Reshaping a nanobody against a ChsH2 OB-fold protein

The target is a ChsH2 C-terminal OB-fold domain-containing protein from Burkholderiales, and the sequence used here may be just one domain of it. Its binding site combines a stretch of loop, rich in proline and leucine, with neighboring strands that carry aromatic and polar side chains.

The target sequence: MTTPAPGLWSSDTPATLQASRHRDTGARHFPALPAHSPLAAQYDTVPVRGAGTVYSFTVIHPAPKTGLPPYALGYVDLDGPLRVFGRLEGKERPAIGDRYAPVADATFGYVFQAEQD

The starting binder, a 113-residue nanobody (VHH): QVQLQESGGGLVQPGGSLRLSCAASGTIFNIFLLGWYRQAPGKERELVASIFMGGGTEYAESVEGRFTISRDNVKNTLYLQMNSLKPEDTAMYYCRDIIRDSWGQGTQVTVSS

Computed backbone of the complex, before any changes:
Amino acid sequence: MTTPAPGLWSSDTPATLQASRHRDTGARHFPALPAHSPLAAQYDTVPVRGAGTVYSFTVIHPAPKTGLPPYALGYVDLDGPLRVFGRLEGKERPAIGDRYAPVADATFGYVFQAEQD
Amino acid sequence: QVQLQESGGGLVQPGGSLRLSCAASGTIFNIFLLGWYRQAPGKERELVASIFMGGGTEYAESVEGRFTISRDNVKNTLYLQMNSLKPEDTAMYYCRDIIRDSWGQGTQVTVSS
Repeated sequence: MTTPAPGLWSSDTPATLQASRHRDTGARHFPALPAHSPLAAQYDTVPVRGAGTVYSFTVIHPAPKTGLPPYALGYVDLDGPLRVFGRLEGKERPAIGDRYAPVADATFGYVFQAEQD
Repeated sequence: QVQLQESGGGLVQPGGSLRLSCAASGTIFNIFLLGWYRQAPGKERELVASIFMGGGTEYAESVEGRFTISRDNVKNTLYLQMNSLKPEDTAMYYCRDIIRDSWGQGTQVTVSS
């Protein structure tokens, strides 16, 4: 049995993705820490703001026999600053500098959805 | 389910260097917080270094300046570069997915003349 994924999203409506902010330095990291983390006492939980900007990405090409299409993975720089890695969806090919927002996903917990120009 | 496998341990003289690797297997690429722990004989397991998915790091005071943690999120691989090794660094080293509380099997590091 797999360990349950952390609570990535707040219980609010609308839900917000949750991150960590170091109490002394203000440095932000994803995700919010669970209580069992040895670092939990050093961080506060803070909401993730808005869309971010693609810093870098790569396109993964699954083995042909899987029948699965290519997909993009990358780093998105969000306000904070905060850098988060994830799937980039909503465009055939992302570009560095493109705007993407986190959205909930049943499989991955979250994905980044492209915003229109 | 994440499975973790360490490698790169061995016997080295004081002042030497080793690079540990931890390969994560499975379909999950969202490993949010990875860490290296160590356990010396007769001691409790202690956190040595940790790294968030975005690259932020924390180090135990005893290793700061000598050890460097890094990760490759596409390959799901965690590294620990250990320089200026001391006999006190002798331990079994484990990688951990701190969020999911999953552990590797460990790799032995022995520093002696």

Residues are numbered sequentially along each chain, without an antibody numbering scheme. Every structure and binding effect here is a computed estimate, and none has been measured. Each trial makes replacements in the baseline, meaning the best design so far.

Should G56T go into an affinity-maturation round? No, it is predicted to undermine binding severely. The binder's Gly56, in CDR2, only grazes the target's His29, and with threonine there the model cannot place the nanobody reliably. Glycine may allow a backbone shape or a close approach that a branched side chain prevents.

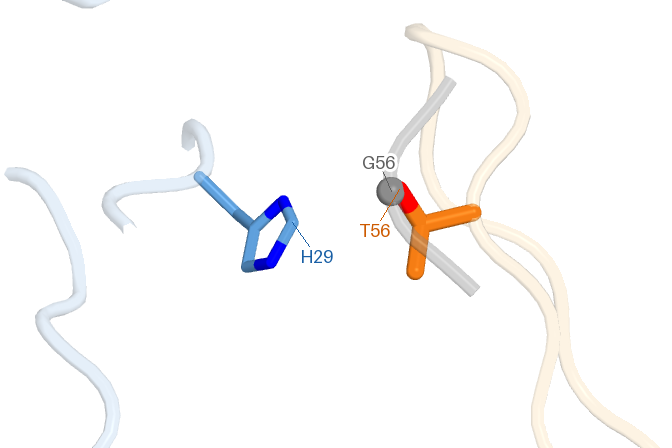
G56T beside the target's His29, with the old side chain gray, the new one orange and target residues blue. Dashes in these pictures mark polar contacts in a single prediction; only those that persist from model to model count as bonds in the text.

What happens to binding when F52N, G56I and R100E go in together? Predicted binding falls sharply, and no dependable pose emerges. In the baseline, CDR2's Phe52 rests against the target's His29, Leu33, Leu39 and Tyr43, a largely hydrophobic patch that small, polar asparagine would probably cover poorly. But Gly56 also goes, and CDR3's Arg100, which just brushes the target's Thr3, gives way to the opposite charge, so the blame cannot be assigned.

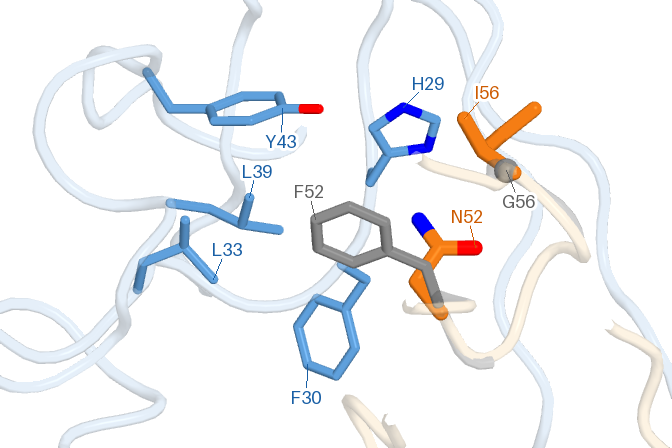
F52N and G56I laid onto the baseline pose, near the target's His29, Leu33, Leu39 and Tyr43.

Is the version with M53W, I99F and R100H a better binder than the baseline? No, it is predicted to be far poorer, with no trustworthy placement. CDR2's Met53 normally lies against the target's Phe30 and Phe85. CDR3's Ile99 meets the target's Pro31 and Pro34 and makes a backbone hydrogen bond to His36. Larger, stiffer rings may crowd these spots, though none of the three replacements is tested alone.

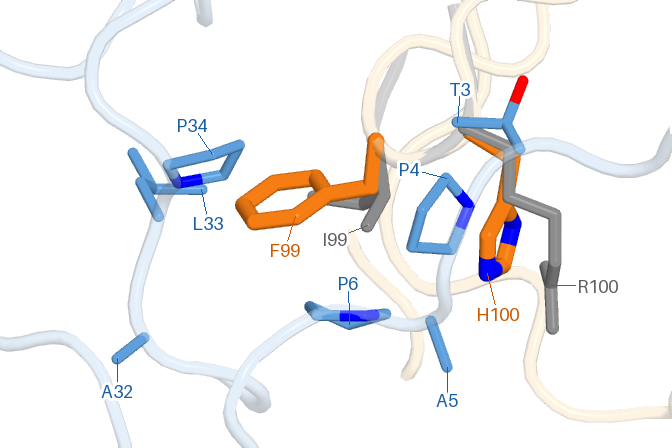
I99F and R100H laid onto the baseline pose, near the target's Thr3, Pro6, Leu33 and Pro34.

Does F32L improve affinity? No, predicted affinity holds about steady. CDR1's Phe32 touches the target's Leu8, Phe30, Pro31 and Tyr110, while leucine keeps only Phe30 and Pro31. A smaller hydrophobic side chain seems adequate here, but brings no gain, so phenylalanine stays.

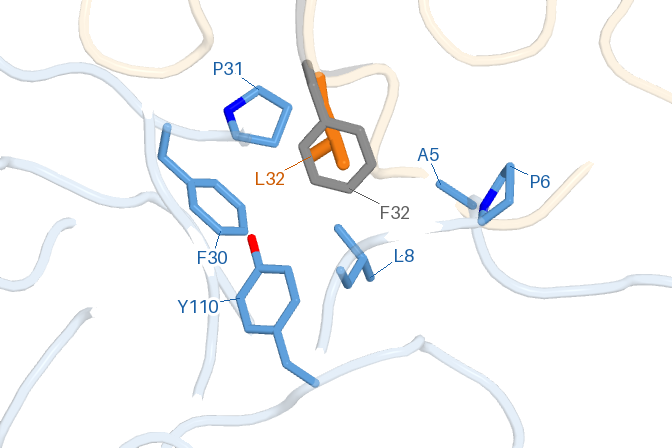
F32L among the target's Leu8, Phe30, Pro31 and Tyr110.

Would swapping in N30H be an upgrade? Yes, the prediction is an upgrade. CDR1's Asn30 hardly reaches the target's Phe108, whereas histidine settles against Phe85, Gly86 and Tyr110. Its flat ring plausibly suits this aromatic surface better than a short amide. Nearby, the binder's Ile28 picks up the target's Phe108, and the binder's Phe29 trades the target's Gly86 and Arg87 for Thr2 and Thr3. His30 joins the baseline.

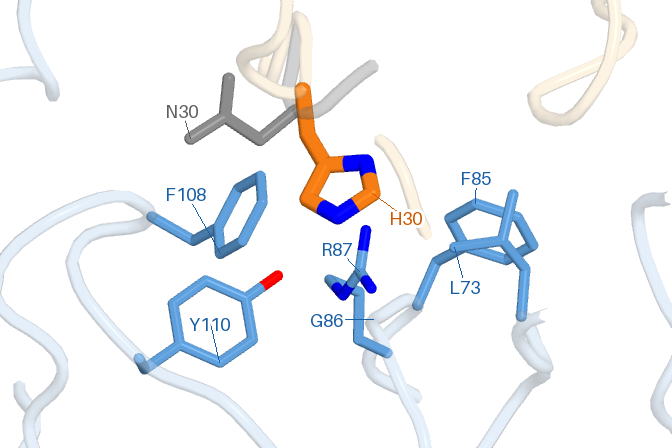
N30H near the target's Phe85, Gly86, Phe108 and Tyr110.

Do F52Y, G56L and I98V belong in a maturation round? No, together they are expected to weaken binding greatly. The pose shifts, and the binder's Tyr52 lies against the target's Pro31, Leu33 and Pro34, giving up His29, Leu39 and Tyr43. The binder's Leu56 now meets the target's His29 and Leu39 instead. In CDR3, Ile98 had a backbone hydrogen bond to the target's His36 and contact with Ser37 and Pro38, but valine only skims Pro34. The new contacts apparently fail to make up for the old.

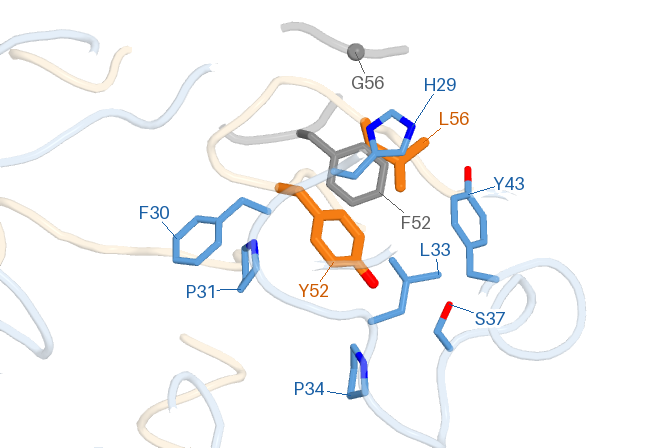
F52Y and G56L near the target's His29, Pro31, Leu33, Pro34 and Tyr43.

How does binding respond to F32Y, F52I and G56P? It drops steeply in the prediction, and the model finds no convincing arrangement. Tyrosine adds a hydroxyl to the binder's ring beside the target's Pro31 and Tyr110, isoleucine removes the ring that covers the target's Leu33 and Tyr43, and proline constrains the CDR2 backbone. Any of these could contribute.

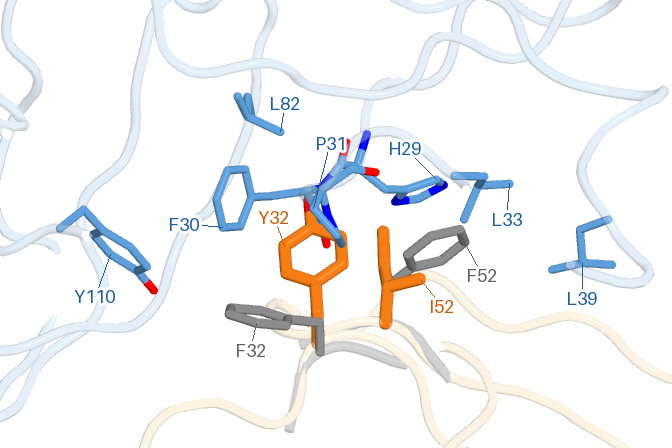
F32Y and F52I laid onto the baseline pose, near the target's His29, Pro31, Leu33 and Tyr110.

Does the combination of F32Y, L33F and G54E make a better binder? Yes, it is predicted to be the better binder. The binder's Tyr32 keeps the target's Leu8, Pro31 and Tyr110, lets go of Ala5 and Phe30, and adds a hydrogen bond to the backbone of Phe108. Next door in CDR1, Phe33 sits against the target's Pro31 and Leu33, where leucine made only glancing contact.

In CDR2, Gly54 had scarcely reached the target. Glu54 hydrogen-bonds to the target's His29 and the backbone of Phe30, and lies against Arg83, whose positive charge should suit a carboxylate. The binder's framework residues Tyr37 and Leu47 also gain contact with the target's Pro38 and Leu39, respectively. This trial cannot divide the credit, and all three replacements enter the baseline.

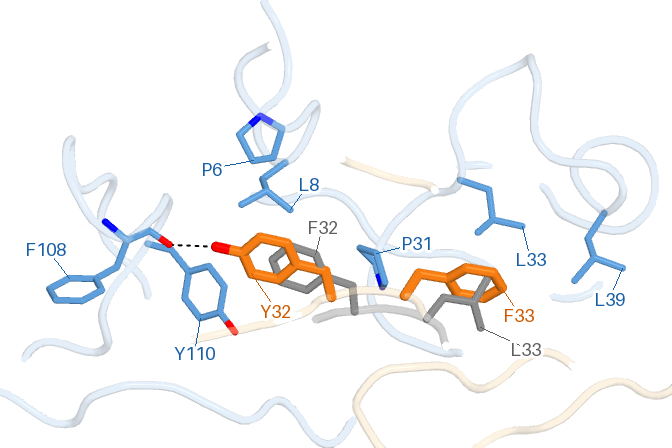
F32Y and L33F near the target's Leu8, Pro31, Leu33, Phe108 and Tyr110.

Is affinity any higher with F29M? No, the computed affinity is essentially unchanged. CDR1's Phe29 leans on the target's Phe108, and methionine keeps that contact while reaching Leu73 too. Either hydrophobic side chain seems to serve, and the baseline keeps Phe29.

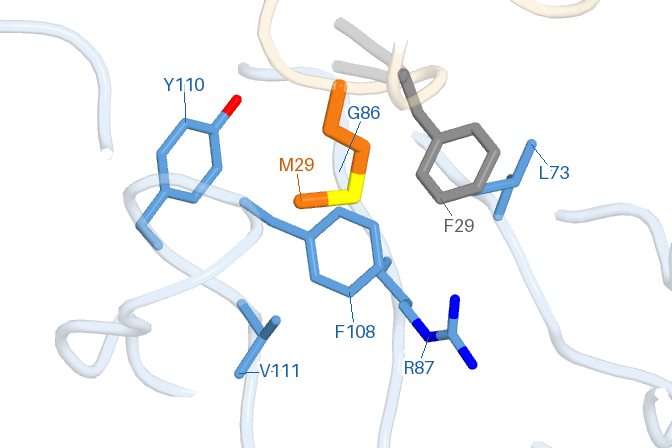
F29M near the target's Leu73 and Phe108, with the old binder laid onto the new pose.

Suppose S50A is swapped in: is that an upgrade? No, it is a large predicted downgrade. CDR2's Ser50 and its alanine replacement both sit at the fringe of the target's Leu39. Yet the pose shifts, and the binder's His30, Tyr37 and Glu54 lose the target's Gly86, Pro38 and Arg83, respectively. Serine's own contact does not explain this; it may help hold the binder's surface in shape.

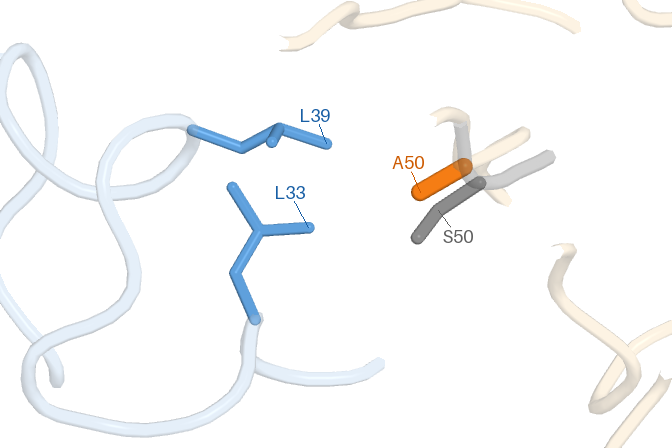
S50A near the target's Leu33 and Leu39, with the old binder laid onto the new pose.

Should S50G, F52M and E58Y go forward into maturation? No, they are predicted to damage binding badly, leaving the pose unresolved. The binder loses Ser50 along with the Phe52 ring, which in this baseline spans the target's Ser20, His29, Phe30, Leu33 and Tyr43. It also loses CDR2's Glu58, which rests on the target's Leu39 and hydrogen-bonds to Tyr43. Their separate costs cannot be read from this trial.

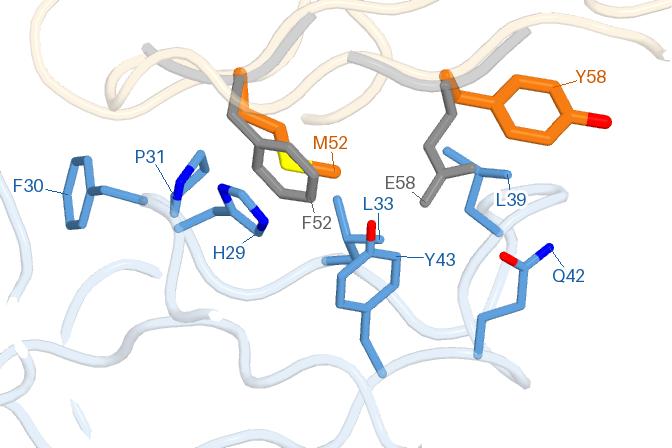
F52M and E58Y laid onto the baseline pose, near the target's His29, Leu33, Leu39 and Tyr43.

What does introducing R100L do to binding? Predicted binding stays put. The binder's Arg100 has no lasting contact in this baseline, while leucine reaches the target's Ala5. Elsewhere, the binder's Phe33 gains the target's Leu39 and the binder's Tyr37 loses Pro38. Position 100 looks peripheral, and arginine is retained.

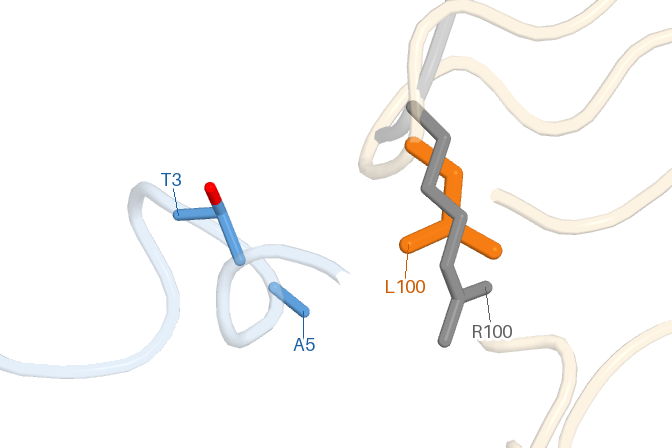
R100L near the target's Thr3 and Ala5.

Is the E58I version a better binder than the baseline? No, it is modelled as a much poorer one. Isoleucine touches the target's Leu33, Leu39 and Tyr43, but cannot make glutamate's hydrogen bond to Tyr43, and the nanobody adopts a different pose. That bond may help fix the binder's orientation in a way that extra hydrophobic contact does not.

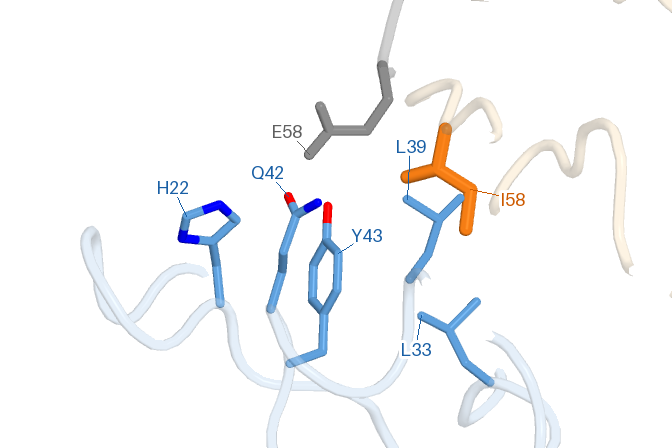
E58I near the target's Leu33, Leu39 and Tyr43.

Do Y32G, R100S and D101L improve affinity? No, predicted affinity drops a long way. Glycine at binder position 32 retains only a faint touch on the target's Pro31, losing Leu8, Tyr110 and the hydrogen bond to Phe108. In CDR3, neither Ser100 nor Leu101 holds a contact, where Asp101 had grazed the target's His36. The binder's Ile98 also slips off the target's His36 and Ser37. The missing tyrosine is a plausible cause, but it is not isolated.

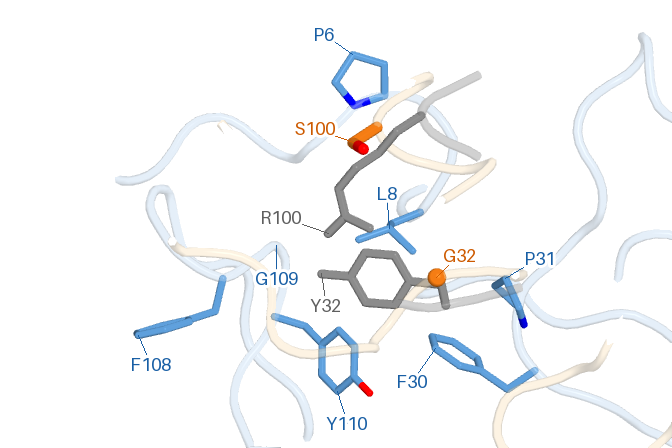
Y32G and R100S near the target's Leu8, Pro31, Phe108 and Tyr110.

Would swapping in E54G be an upgrade? No, the model predicts a major downgrade. Returning to glycine removes the hydrogen bonds to the target's His29 and Phe30 and leaves just a trace of contact with Arg83. The binder's His30 also loses the target's Gly86. This single reversal shows that the baseline's predicted binding depends on Glu54, though it does not tell us what Tyr32 and Phe33 add.

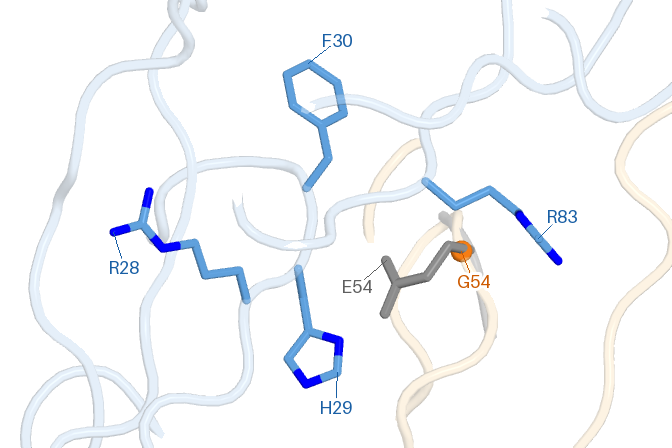
E54G near the target's Arg28, His29, Phe30 and Arg83.

Is F52L worth including in a maturation round? No, it is predicted to cut binding drastically, and the model cannot settle on a pose. Leucine is still hydrophobic, but probably lacks the breadth to span the target's surface from Ser20 and His29 to Leu33 and Tyr43. Here the cost of losing Phe52 appears without any accompanying replacement.

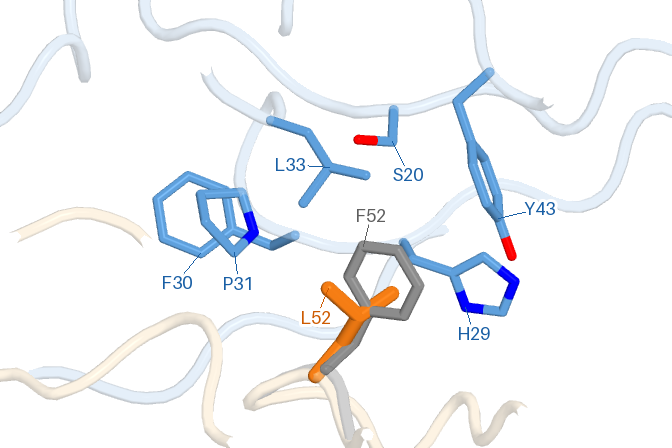
F52L laid onto the baseline pose, near the target's Ser20, His29, Phe30, Leu33 and Tyr43.

What happens to binding with S50T? It decreases sharply in the prediction. Threonine, like serine, only skirts the target's Leu39. The binder's Ile28 gains the target's Tyr71, but its Tyr32, Phe52 and Glu54 lose the target's Pro31, Ser20 and Arg83, respectively. Keeping a hydroxyl is evidently not enough. Since alanine also fares badly, this position may need both serine's small size and its polarity.

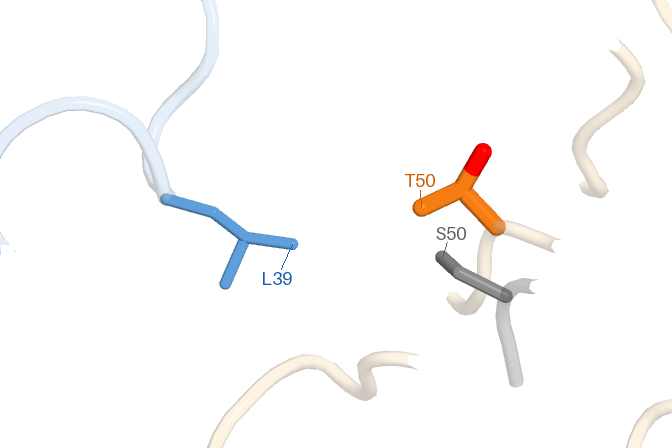
S50T beside the target's Leu39.

Does G56L alone give a better binder? No, it gives a far poorer one by prediction. Leucine makes fuller contact with the target's His29, but the pose shifts. The binder's Tyr32 loses the target's Leu8 and Pro31, and its His30 loses Gly86, although its Ile99 picks up Leu8. As with threonine, a side chain here seems to disturb the wider fit.

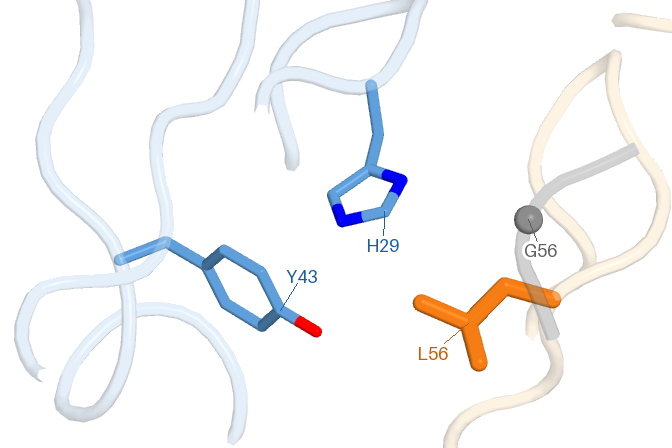
G56L near the target's His29 and Tyr43.

Does affinity improve with Y32L, E54L and G56Q? No, computed affinity falls heavily, and no credible pose is found. The leucines cannot supply the side-chain hydrogen bonds that the binder's Tyr32 and Glu54 make to the target's Phe108, His29 and Phe30, and glutamine adds bulk at binder position 56. Leucine was tolerated at position 32 earlier, so the other two replacements are likelier causes, though the background has changed.

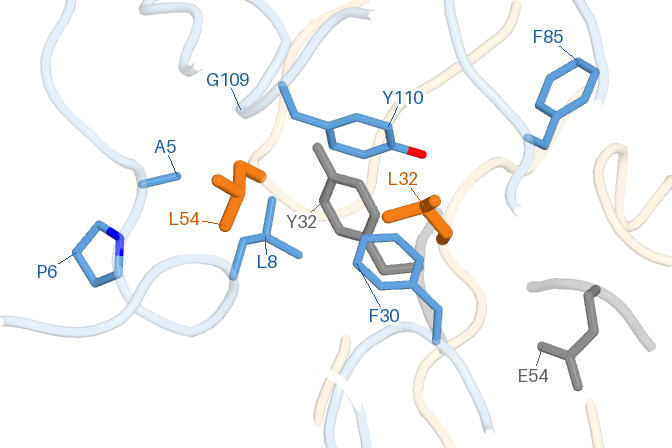
Y32L and E54L laid onto the baseline pose, near the target's Leu8, Phe30, Phe85 and Tyr110.

The best design overall carries N30H, F32Y, L33F and G54E. It is predicted to bind far better than the starting nanobody, with moderate confidence in the modelled interface.

Its sequence: QVQLQESGGGLVQPGGSLRLSCAASGTIFHIYFLGWYRQAPGKERELVASIFMEGGTEYAESVEGRFTISRDNVKNTLYLQMNSLKPEDTAMYYCRDIIRDSWGQGTQVTVSS

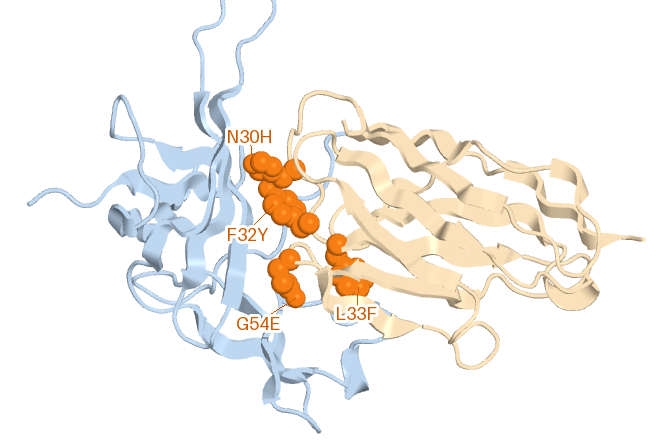
The whole final complex, with the target pale blue, the binder pale orange and side chains that differ from the start as orange spheres.

So what does this target want? The predictions favor a CDR2 with phenylalanine at 52, spread over the target's His29, Leu33 and Tyr43, and glutamates at 54 and 58. The first glutamate hydrogen-bonds to the target's His29 and Phe30 beside Arg83, and the second to Tyr43. They also favor serine at 50 and glycine at 56, although both hardly meet the target.

In CDR1, the predictions favor histidine at 30 against the target's Phe85 and Gly86. Tyr32 and Phe33, which flank the target's Pro31, are supported as part of a group with Glu54. The binder's Met53, Asn73 and Val74 around the target's Phe85, its Tyr37 and Leu47 at Pro38, and its Ile98 and Ile99 along Pro34 complete the interface, but none is tested alone. Binder positions 29 and 100 each tolerate a hydrophobic alternative without predicted gain.

The changes to avoid, on these predictions, are adding a side chain at 56, altering Ser50, giving up the phenylalanine at 52, or removing either glutamate's hydrogen bonds. Extra local contact is a poor trade when it unsettles the rest of the interface.